# Varying a nanobody against a bacterial nucleotidyltransferase domain

The surface covered by this nanobody was largely helical, with a few strand and loop residues completing it. It belonged to a bacterial polymerase beta nucleotidyltransferase domain-containing protein, and it presented a mixture of aromatic and charged side chains. All structures and outcomes described here were predicted by computation, and none was measured.

Target sequence: MNERRKKPLKVSIELNNRKKLLNQELKRYIRLLTKHGSPEKLILFGTLAQGELHEWSDIDLVVVEKSDLPFYQRLRKIRELIQPQVGLDIVVYTPEEFDQLQARSPFFREEIITKGKIIYEQSK

Starting nanobody (VHH) sequence: QLQLVESGGGLVQAGGSMRLSCAASGTFTVLIMGWHRQAPGKQRELVAKIIKGGTSYDDSVKGRFTISRDNTKNTVYLQMNSLKVEDTAVYYCAAFVKERLLGDYWGQGTQVTVSS

Predicted starting complex, target first:
């Protein structure tokens, strides 16, 4: 007999509330980032991209966007813009940096490129 | 500025066990850690990696090797059980940090030798 994980009613309600909040935050991020910038791509990675949702799950996000700012200033600018209401691990790479990481990092290729989920991509 | 310090390698009999450690030092946020290995004349291959909440393993080591991480020490461990002669290699710790733009960081490697 296969024992599927069953969640108590309270945990199921809290998980549904978490899922709704995460979806609302992701939609809001896409709106703000595309309105106030020109991202080429937004990629969801980590546990949420792989469909593993828990009541304390956070968002892990890669933004691909041209920028002349240093790495940490890009991150600060974006966090000030979106003001996340959930735990957010976000990185911003320029297209050139993204291409270099794809070419030079096996970890990046598998976790971001292969396992990641593109949630926005700019039309050409 | 990130340094990866490996320890725990050496000589072990086939069927035996060994534990490798890799400590990451520096001010960077380490997102992914793991182990690769390279036997003489072979390409370096992924053995195991760990990311927030998940692990993955090469098929040749599944069920025998276990990767774990102590986030308070920024340290990853590789527990290797039921070792085979084919596991003989230099084992390299590797890390991906979000601030690093040129690829993964690599340790110096530690030799694991499995004797029959």
């Amino acid at each position: 007999m296969n024992e599927r994980r069953k969640k108590p009613l309270k945990v199921s309600i809290e998980l549904n509330n978490r899922k709704k909040l995460l979806n609302q935050e992701l939609k809001r991020y896409i709106r703000l980032l595309t309105k106030h910038g020109s991202p080429e791509k937004l990629i969801l990675f980590g546990t949420l991209a792989q469909g593993e949702l828990h009541e304390w799950s956070d968002i892990d996000l890669v933004v691909v966007e041209k920028s002349d700012l240093p790495f940490y200033q890009r991150l600060r600018k974006i966090r000030e813009l979106i003001q996340p209401q959930v735990g957010l691990d976000i990185v911003v790479y320029t297209p050139e940096e993204f291409d270099q990481l794809q070419a030079r990092s096996p970890f990046f290729r598998e976790e971001i490129i292969t396992k990641g989920k593109i949630i926005y991509e700019q039309s050409k | 500025q990130l340094q990866l310090v490996e320890s725990g390698g050496g000589l072990v009999q086939a069927g035996g066990s060994m534990r490798l450690s890799c400590a990451a030092s520096g001010t960077f946020t380490v997102l992914i850690m793991g182990w690769h290995r390279q036997a003489p004349g072979k390409q370096r291959e992924l053995v195991a990696k760990i990311i927030k909440g998940g692990t993955s393993y090469d098929d040749s080591v599944k069920g025998r090797f276990t990767i774990s991480r102590d986030n308070t020490k920024n340290t990853v461990y590789l527990q290797m059980n039921s070792l085979k002669v084919e596991d003989t290699a230099v084992y390299y710790c590797a890390a991906f940090v979000k601030e690093r733009l040129l690829g993964d960081y690599w340790g110096q490697g530690t030799q694991v030798t499995v004797s029959s």

Residues are numbered sequentially along each chain, without an antibody numbering scheme, and belong to the binder unless marked as the target's.

In the starting model, Ile32 of CDR1, framework His36, Lys49 of CDR2, and Ala94, Phe96 and Asp104 of CDR3 gathered around target Phe107. Lys49, Lys52 and Lys98 formed salt bridges with target Glu111, Asp60 and Asp89, respectively. Each variant was made from, and compared with, the best design available at that point, called the parent sequence.

## 1. Phe96Val

Phe96 in CDR3 rested against target Leu101, Ser105, Phe107 and Phe108. With valine in its place, the nanobody was predicted to bind less strongly, and the parent sequence was kept. No reliable model of the complex emerged. A small, branched side chain probably could not fill the space occupied by the ring.

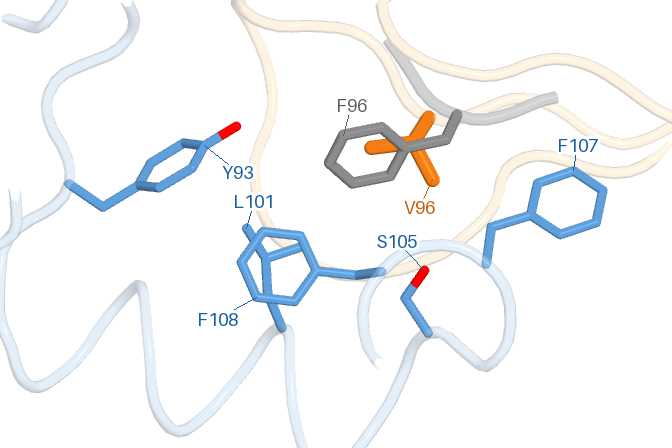
Phe96Val beside target Tyr93, Leu101, Ser105, Phe107 and Phe108, with the old side chain in gray, the new one in orange and target residues in blue. Only one of the repeated predictions is pictured each time, with dashes for its possible hydrogen bonds; the discussion ignores those that don't recur across predictions.

## 2. Gly34Ala/Asp104Ser

Gly34 in CDR1 only grazed target Phe107. Asp104 in CDR3 lay against target Ser105 and Phe107, hydrogen bonding to the former and to the backbone of the latter. The computed verdict was a severely impaired binder, which could not be placed with confidence. Serine may have been too short to preserve the hydrogen bonds, or alanine may have crowded the target ring, but the two effects could not be separated.

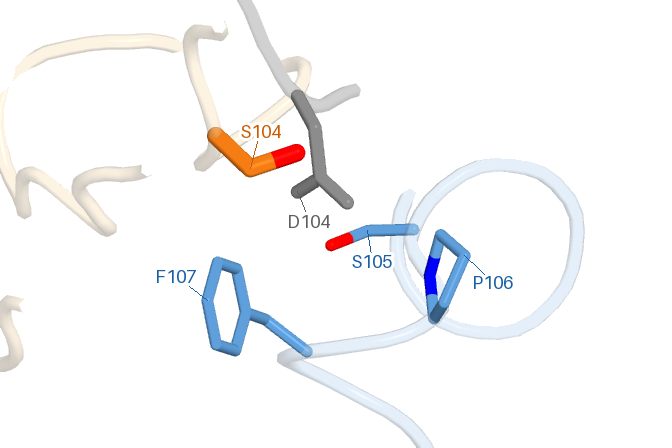
Asp104Ser with target Ser105, Pro106 and Phe107.

## 3. Gly54Ser/Ala95Met

Gly54 in CDR2 had no consistent contact with the target, and Ala95 in CDR3 only brushed target Phe107. Together, the mutations were a large predicted gain for binding, and both entered the parent sequence.

Neither new residue touched the target more than its predecessor had. Elsewhere, binder Leu101 gained a backbone hydrogen bond to target Arg104, while Lys98 lost its packing against target Val91. An indirect effect on loop shape was plausible, although the local contacts did not explain the gain and neither mutation could be credited alone.

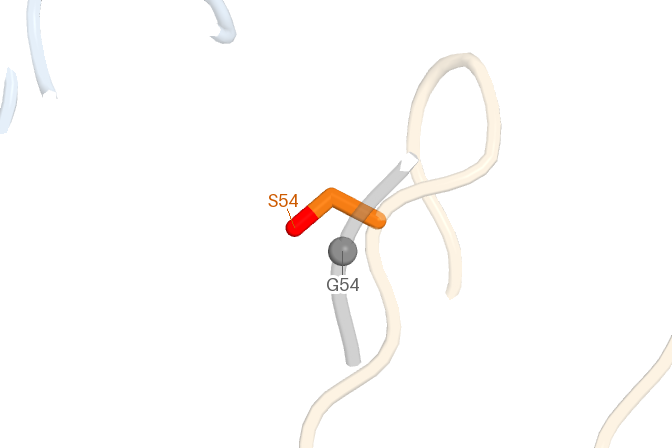
Gly54Ser, with no target residue near enough to be drawn.

## 4. Ile32Met/Glu99Arg

Ile32 in CDR1 contacted target Phe107 and Glu111. Glu99 in CDR3 lay against target Phe71 and Tyr72 and hydrogen bonded to the tyrosine. After both mutations, the binder was expected to hold the target far more loosely than the parent sequence did. Its position became uncertain. Either the loss of isoleucine's branched shape or the replacement of a hydrogen bond acceptor by a long, positive side chain could have been responsible.

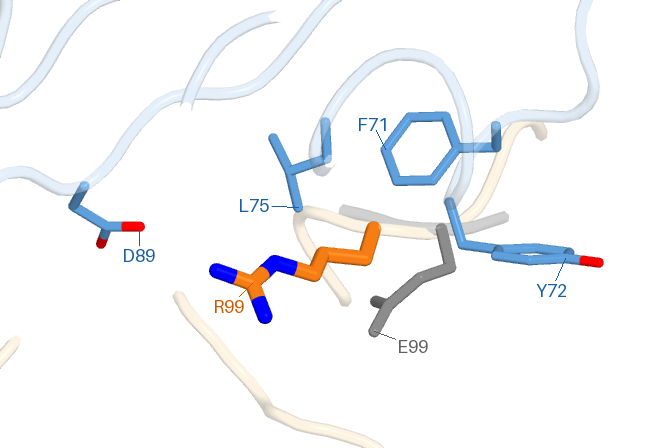
Glu99Arg with target Phe71, Tyr72, Leu75 and Asp89.

## 5. Ile51Lys

Ile51 in CDR2 sat against target Phe45 and Glu111. When binding was modelled, the lysine variant bound much less strongly than the parent sequence and was set aside.

Lys51 kept only a glancing contact with target Glu111, and the hydrogen bonds from Glu99 to target Tyr72 and from binder Leu101 to target Arg104 disappeared. Although a nearby glutamate might seem to invite a lysine, no salt bridge formed. The position apparently depended on nonpolar contact with target Phe45.

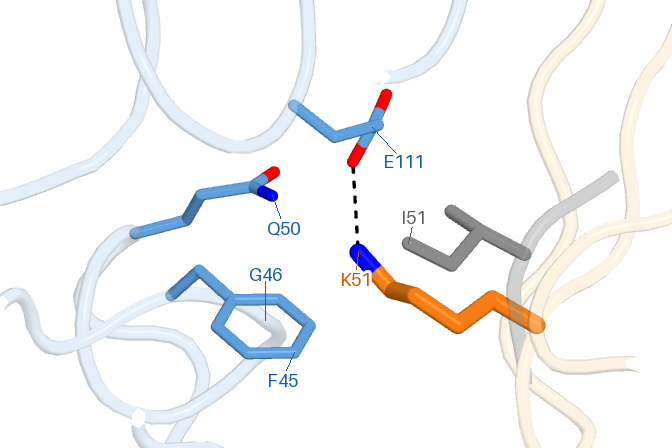
Ile51Lys with target Phe45, Gly46, Gln50 and Glu111.

## 6. Phe96His

This mutation exchanged the CDR3 phenyl ring that met target Leu101, Ser105, Phe107 and Phe108 for an imidazole. So altered, the nanobody was predicted to bind much less strongly, and no dependable binding arrangement was found. Histidine is flat and aromatic, but it is smaller and more polar than phenylalanine, which probably made it a poor match for this mostly hydrophobic patch.

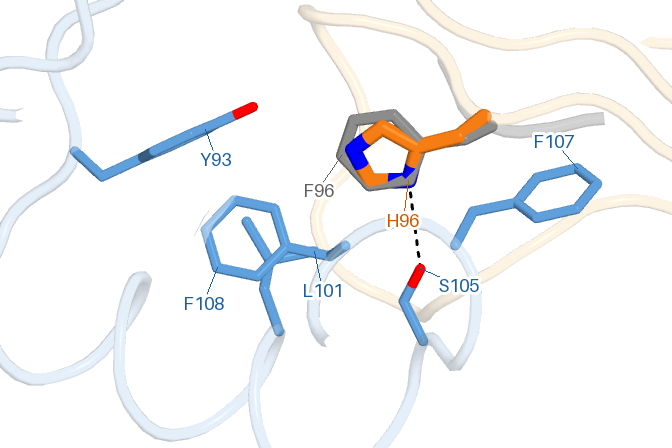
Phe96His with target Tyr93, Leu101, Ser105, Phe107 and Phe108.

## 7. Leu102Arg

Leu102 in CDR3 made only marginal contact with target Arg104. The predicted verdict on the arginine variant was an improved binder, and Leu102Arg joined Gly54Ser/Ala95Met in the parent sequence.

Arg102 likewise just skimmed target Arg104. Lys52 gained packing against target Asp89, while binder Leu101 lost its packing against target Tyr93. A polar side chain may have suited this peripheral position better than leucine, but the contacts offered no clear explanation.

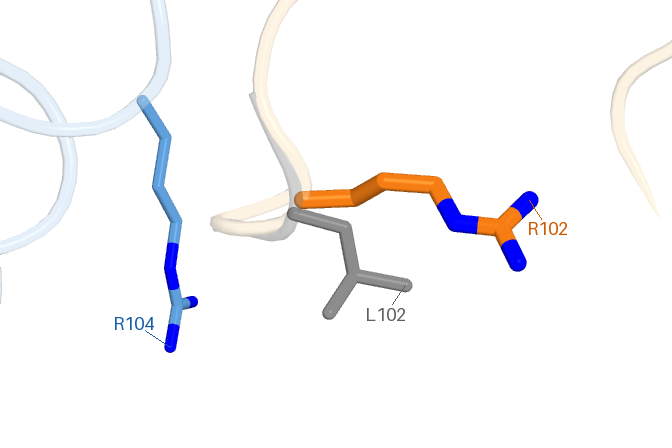
Leu102Arg beside target Arg104.

## 8. Gly34Met/Phe96Met

Gly34 lay at the edge of contact with target Phe107, while Phe96 engaged that ring along with target Leu101, Ser105 and Phe108. Placing methionine at both positions was a large predicted loss for binding, and the complex could not be modelled reliably. Added bulk at position 34 or a flexible chain in place of the ring at position 96 might have spoiled the fit, and the variant did not distinguish between them.

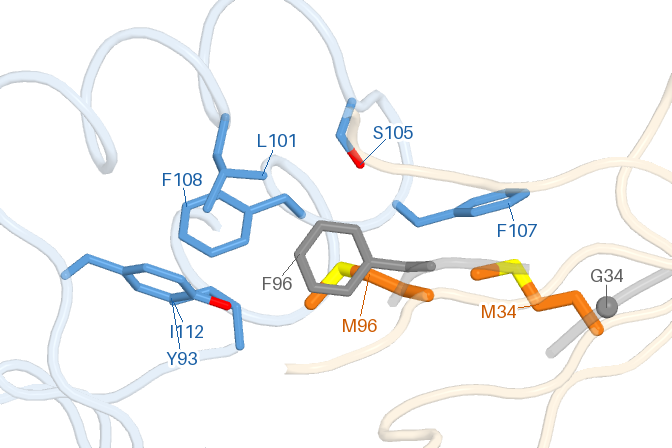
Gly34Met/Phe96Met with target Tyr93, Leu101, Ser105, Phe107, Phe108 and Ile112.

## 9. Ala94Leu

Ala94, at the base of CDR3, touched target Phe107. After mutation to leucine, the binder was predicted to hold on much more loosely than the parent sequence. Leu94 still met target Phe107, and Lys52 lost its packing against target Asp89. These modest changes did not account for so large a loss, though the bigger side chain may have crowded a space that alanine already filled.

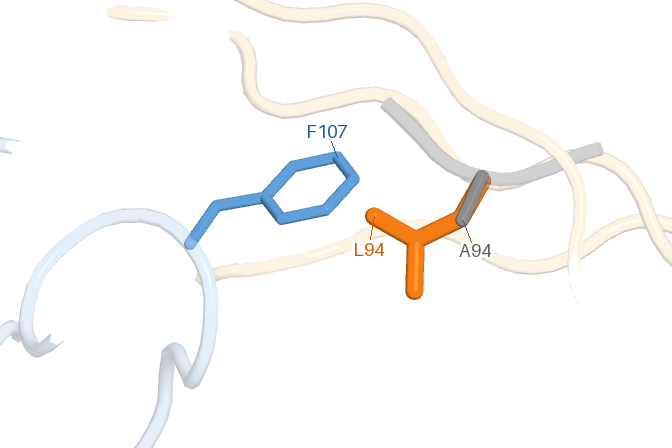
Ala94Leu beside target Phe107.

## 10. Gly103Arg

Gly103 in CDR3 lightly touched target Arg104 and Ser105. In the computed comparison, the arginine variant bound far less strongly than the parent sequence.

Arg103 only grazed target Leu101. Binder Lys98 and Leu101 regained packing against target Val91 and Tyr93, respectively, but lost their backbone hydrogen bonds to target Tyr93 and Arg104. Glu99 also drew away from target Phe71. Changes spread so widely suggested that the loop had shifted, perhaps because glycine allows backbone angles that other residues resist.

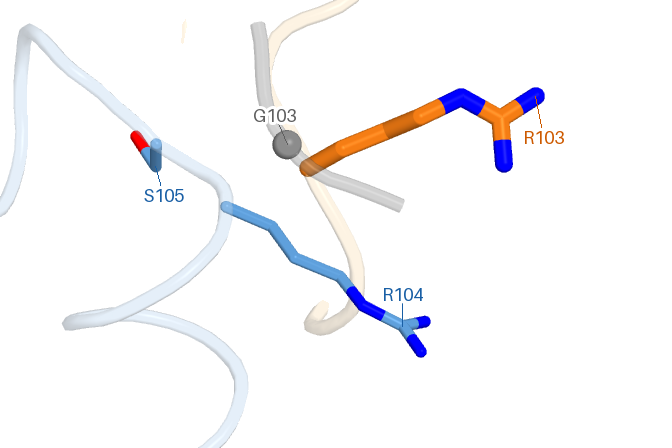
Gly103Arg with target Arg104 and Ser105.

## 11. Gly103Asp

The same glycine, bordering target Arg104 and Ser105, was replaced by a negatively charged residue. Following Gly103Asp, the nanobody was expected to bind much less tightly.

Asp103 scarcely reached target Arg104 and made no salt bridge. Binder Leu101 lost both its packing against target Leu101 and its backbone hydrogen bond to target Arg104. Since opposite charges had fared alike, the likelier difficulty was the presence of a side chain at all.

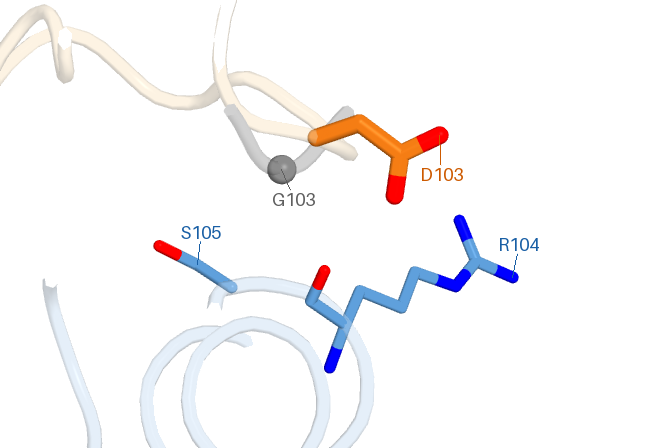
Gly103Asp with target Arg104 and Ser105.

## 12. Ile32Met/Gly103Glu

Ile32 rested on target Phe107 and Glu111, and Gly103 brushed target Arg104 and Ser105. With methionine and glutamate at these positions, the nanobody was predicted to bind far less strongly. It had no well-defined placement on the target. Judging from the single mutations at position 103, losing the glycine might have been sufficient, so the contribution of Met32 remained unknown.

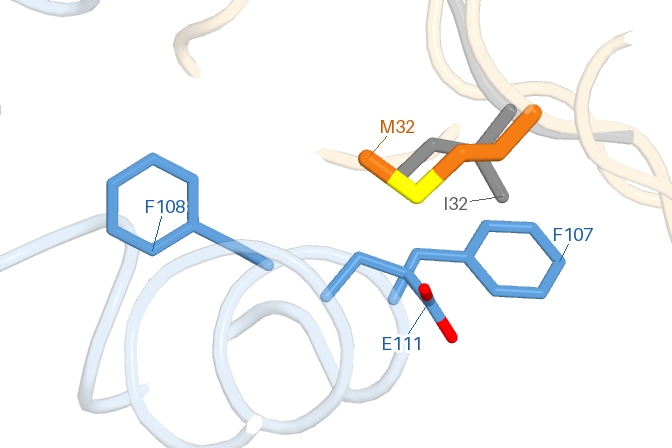
Ile32Met with target Phe107, Phe108 and Glu111.

## 13. Ile32Leu/Gly103Pro

Leucine replaced its isomer next to target Phe107 and Glu111, while proline replaced the glycine near target Arg104 and Ser105. The modelled verdict was a greatly impaired binder, with no trustworthy structure to inspect. Proline restricts the backbone sharply and could have distorted CDR3. Leucine's different branching might also have mattered, but it was not tested alone.

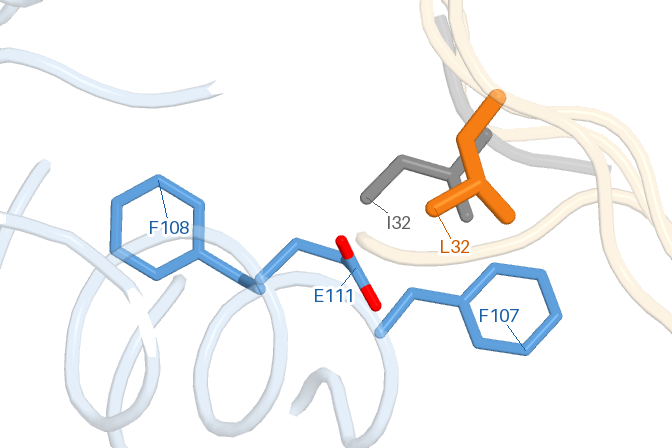
Ile32Leu with target Phe107, Phe108 and Glu111.

## 14. Phe96Val

Phe96Val was repeated in the parent sequence that now carried Gly54Ser/Ala95Met/Leu102Arg, where the ring still contacted target Leu101, Ser105, Phe107 and Phe108. The mutation was a large predicted loss for binding.

This time the complex could be modelled, and Val96 retained only target Phe107 as a partner. New contacts appeared from Leu31 to target Phe108, Leu46 to target Phe107, and Lys98 to target Phe71. They apparently could not make up for a ring that spanned the patch.

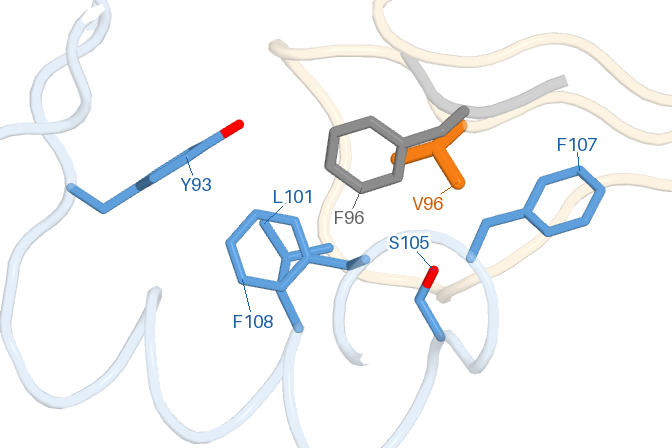
Phe96Val with target Tyr93, Leu101, Ser105, Phe107 and Phe108.

## 15. Ile32Gln

Here Ile32, the CDR1 neighbor of target Phe107 and Glu111, was changed by itself. After Ile32Gln, the binder's predicted hold was far looser than that of the parent sequence, and its orientation was uncertain. The loss could now be assigned to position 32. A polar amide was probably a poor substitute for branched hydrocarbon against an aromatic ring.

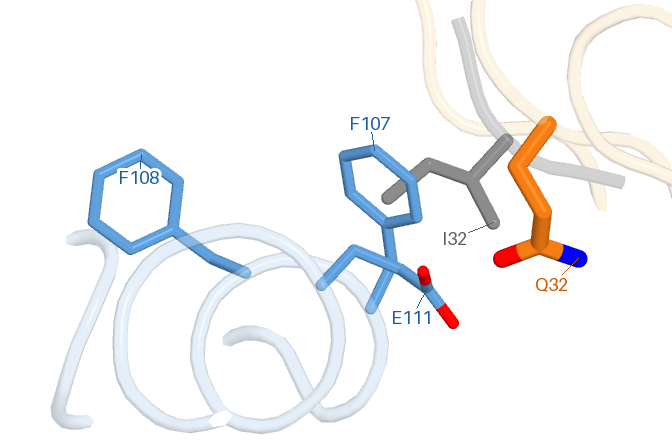
Ile32Gln with target Phe107, Phe108 and Glu111.

## 16. Gly103Gln

Gly103, in slight contact with target Arg104 and Ser105, received an uncharged polar side chain. The variant was computed to bind much less strongly than the parent sequence.

Gln103 did settle against target Arg104, and binder Leu101 regained contact with target Tyr93. However, that leucine lost its packing against target Leu101 and its backbone hydrogen bond to target Arg104. This bond had now vanished with positive, negative and neutral replacements, supporting the inference that glycine permitted the loop shape needed to form it.

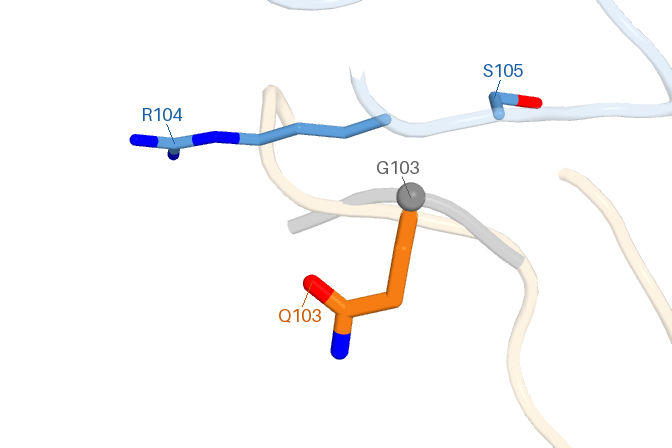
Gly103Gln with target Arg104 and Ser105.

## 17. Lys98Val

Lys98 in CDR3 formed a salt bridge with target Asp89 and a backbone hydrogen bond to target Tyr93. Following Lys98Val, the nanobody was predicted to bind more tightly, and the mutation was carried into the parent sequence.

Val98 kept the backbone hydrogen bond and nestled against target Phe71 and Val91, while Lys52 lost its packing against target Asp89. Compact hydrophobic contact seemed to be worth more here than the surrendered salt bridge, perhaps because charged groups must shed water in order to pair.

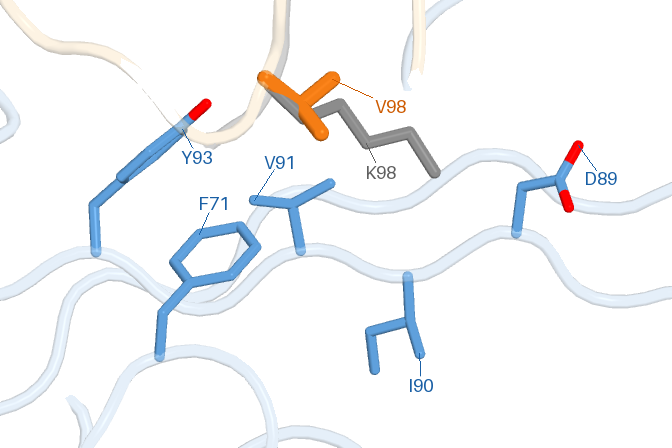
Lys98Val with target Phe71, Asp89, Ile90, Val91 and Tyr93.

## 18. Glu99Val

The adjacent Glu99 lay against target Phe71 and Tyr72 and hydrogen bonded to the tyrosine. With valine there, the nanobody was expected to bind far less strongly, and the parent sequence was retained. No reliable complex was obtained. Valine lacks both glutamate's reach and its carboxylate, so the hydrogen bond may have mattered despite the aromatic surroundings.

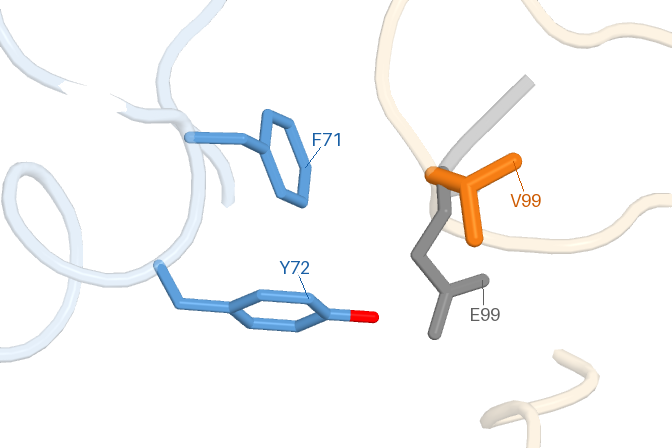
Glu99Val with target Phe71 and Tyr72.

## The resulting design and the target's preferences

The best design was variant 17, which carried Gly54Ser/Ala95Met/Lys98Val/Leu102Arg. It was predicted to bind far more strongly than the starting nanobody, and its interface was modelled with confidence.

Final sequence: QLQLVESGGGLVQAGGSMRLSCAASGTFTVLIMGWHRQAPGKQRELVAKIIKGSTSYDDSVKGRFTISRDNTKNTVYLQMNSLKVEDTAVYYCAMFVVERLRGDYWGQGTQVTVSS

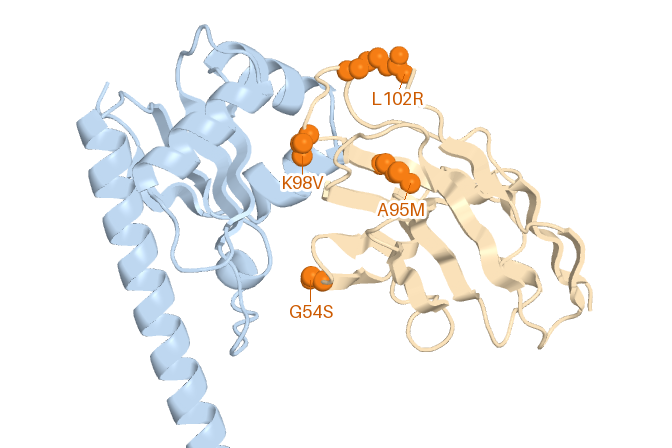
The whole final complex, with the target in pale blue, the binder in pale orange and the side chains that differ from the start as orange spheres.

The predictions favored a closely fitted hydrophobic center around target Phe107, with a full phenyl ring at binder position 96, isoleucine at 32 and a small alanine at 94. His36, Lys49 and the hydrogen-bonding Asp104 completed this group, although their individual contributions were not isolated. Nonpolar side chains were also favored at position 51, against target Phe45, and at 98, against target Phe71 and Val91.

Polar contacts surrounded this center in the final model. Glu99 hydrogen bonded to target Tyr72 and Ser54 to target Glu52, while Lys49 paired with target Glu111 and Lys52 with target Asp60 and Asp89. The predictions also favored glycine at 103, arginine at 102 and the Ser54/Met95 pair, showing that residues with little direct contact could still matter.

They argued against smaller or more polar residues at 96, glutamine at 32, lysine at 51, added bulk at 94, loss of the carboxylate at 99, and every side chain tried at 103. Replacements of Gly34 and Asp104 fared poorly but were tried only alongside other mutations, so the case for preserving those two was less certain.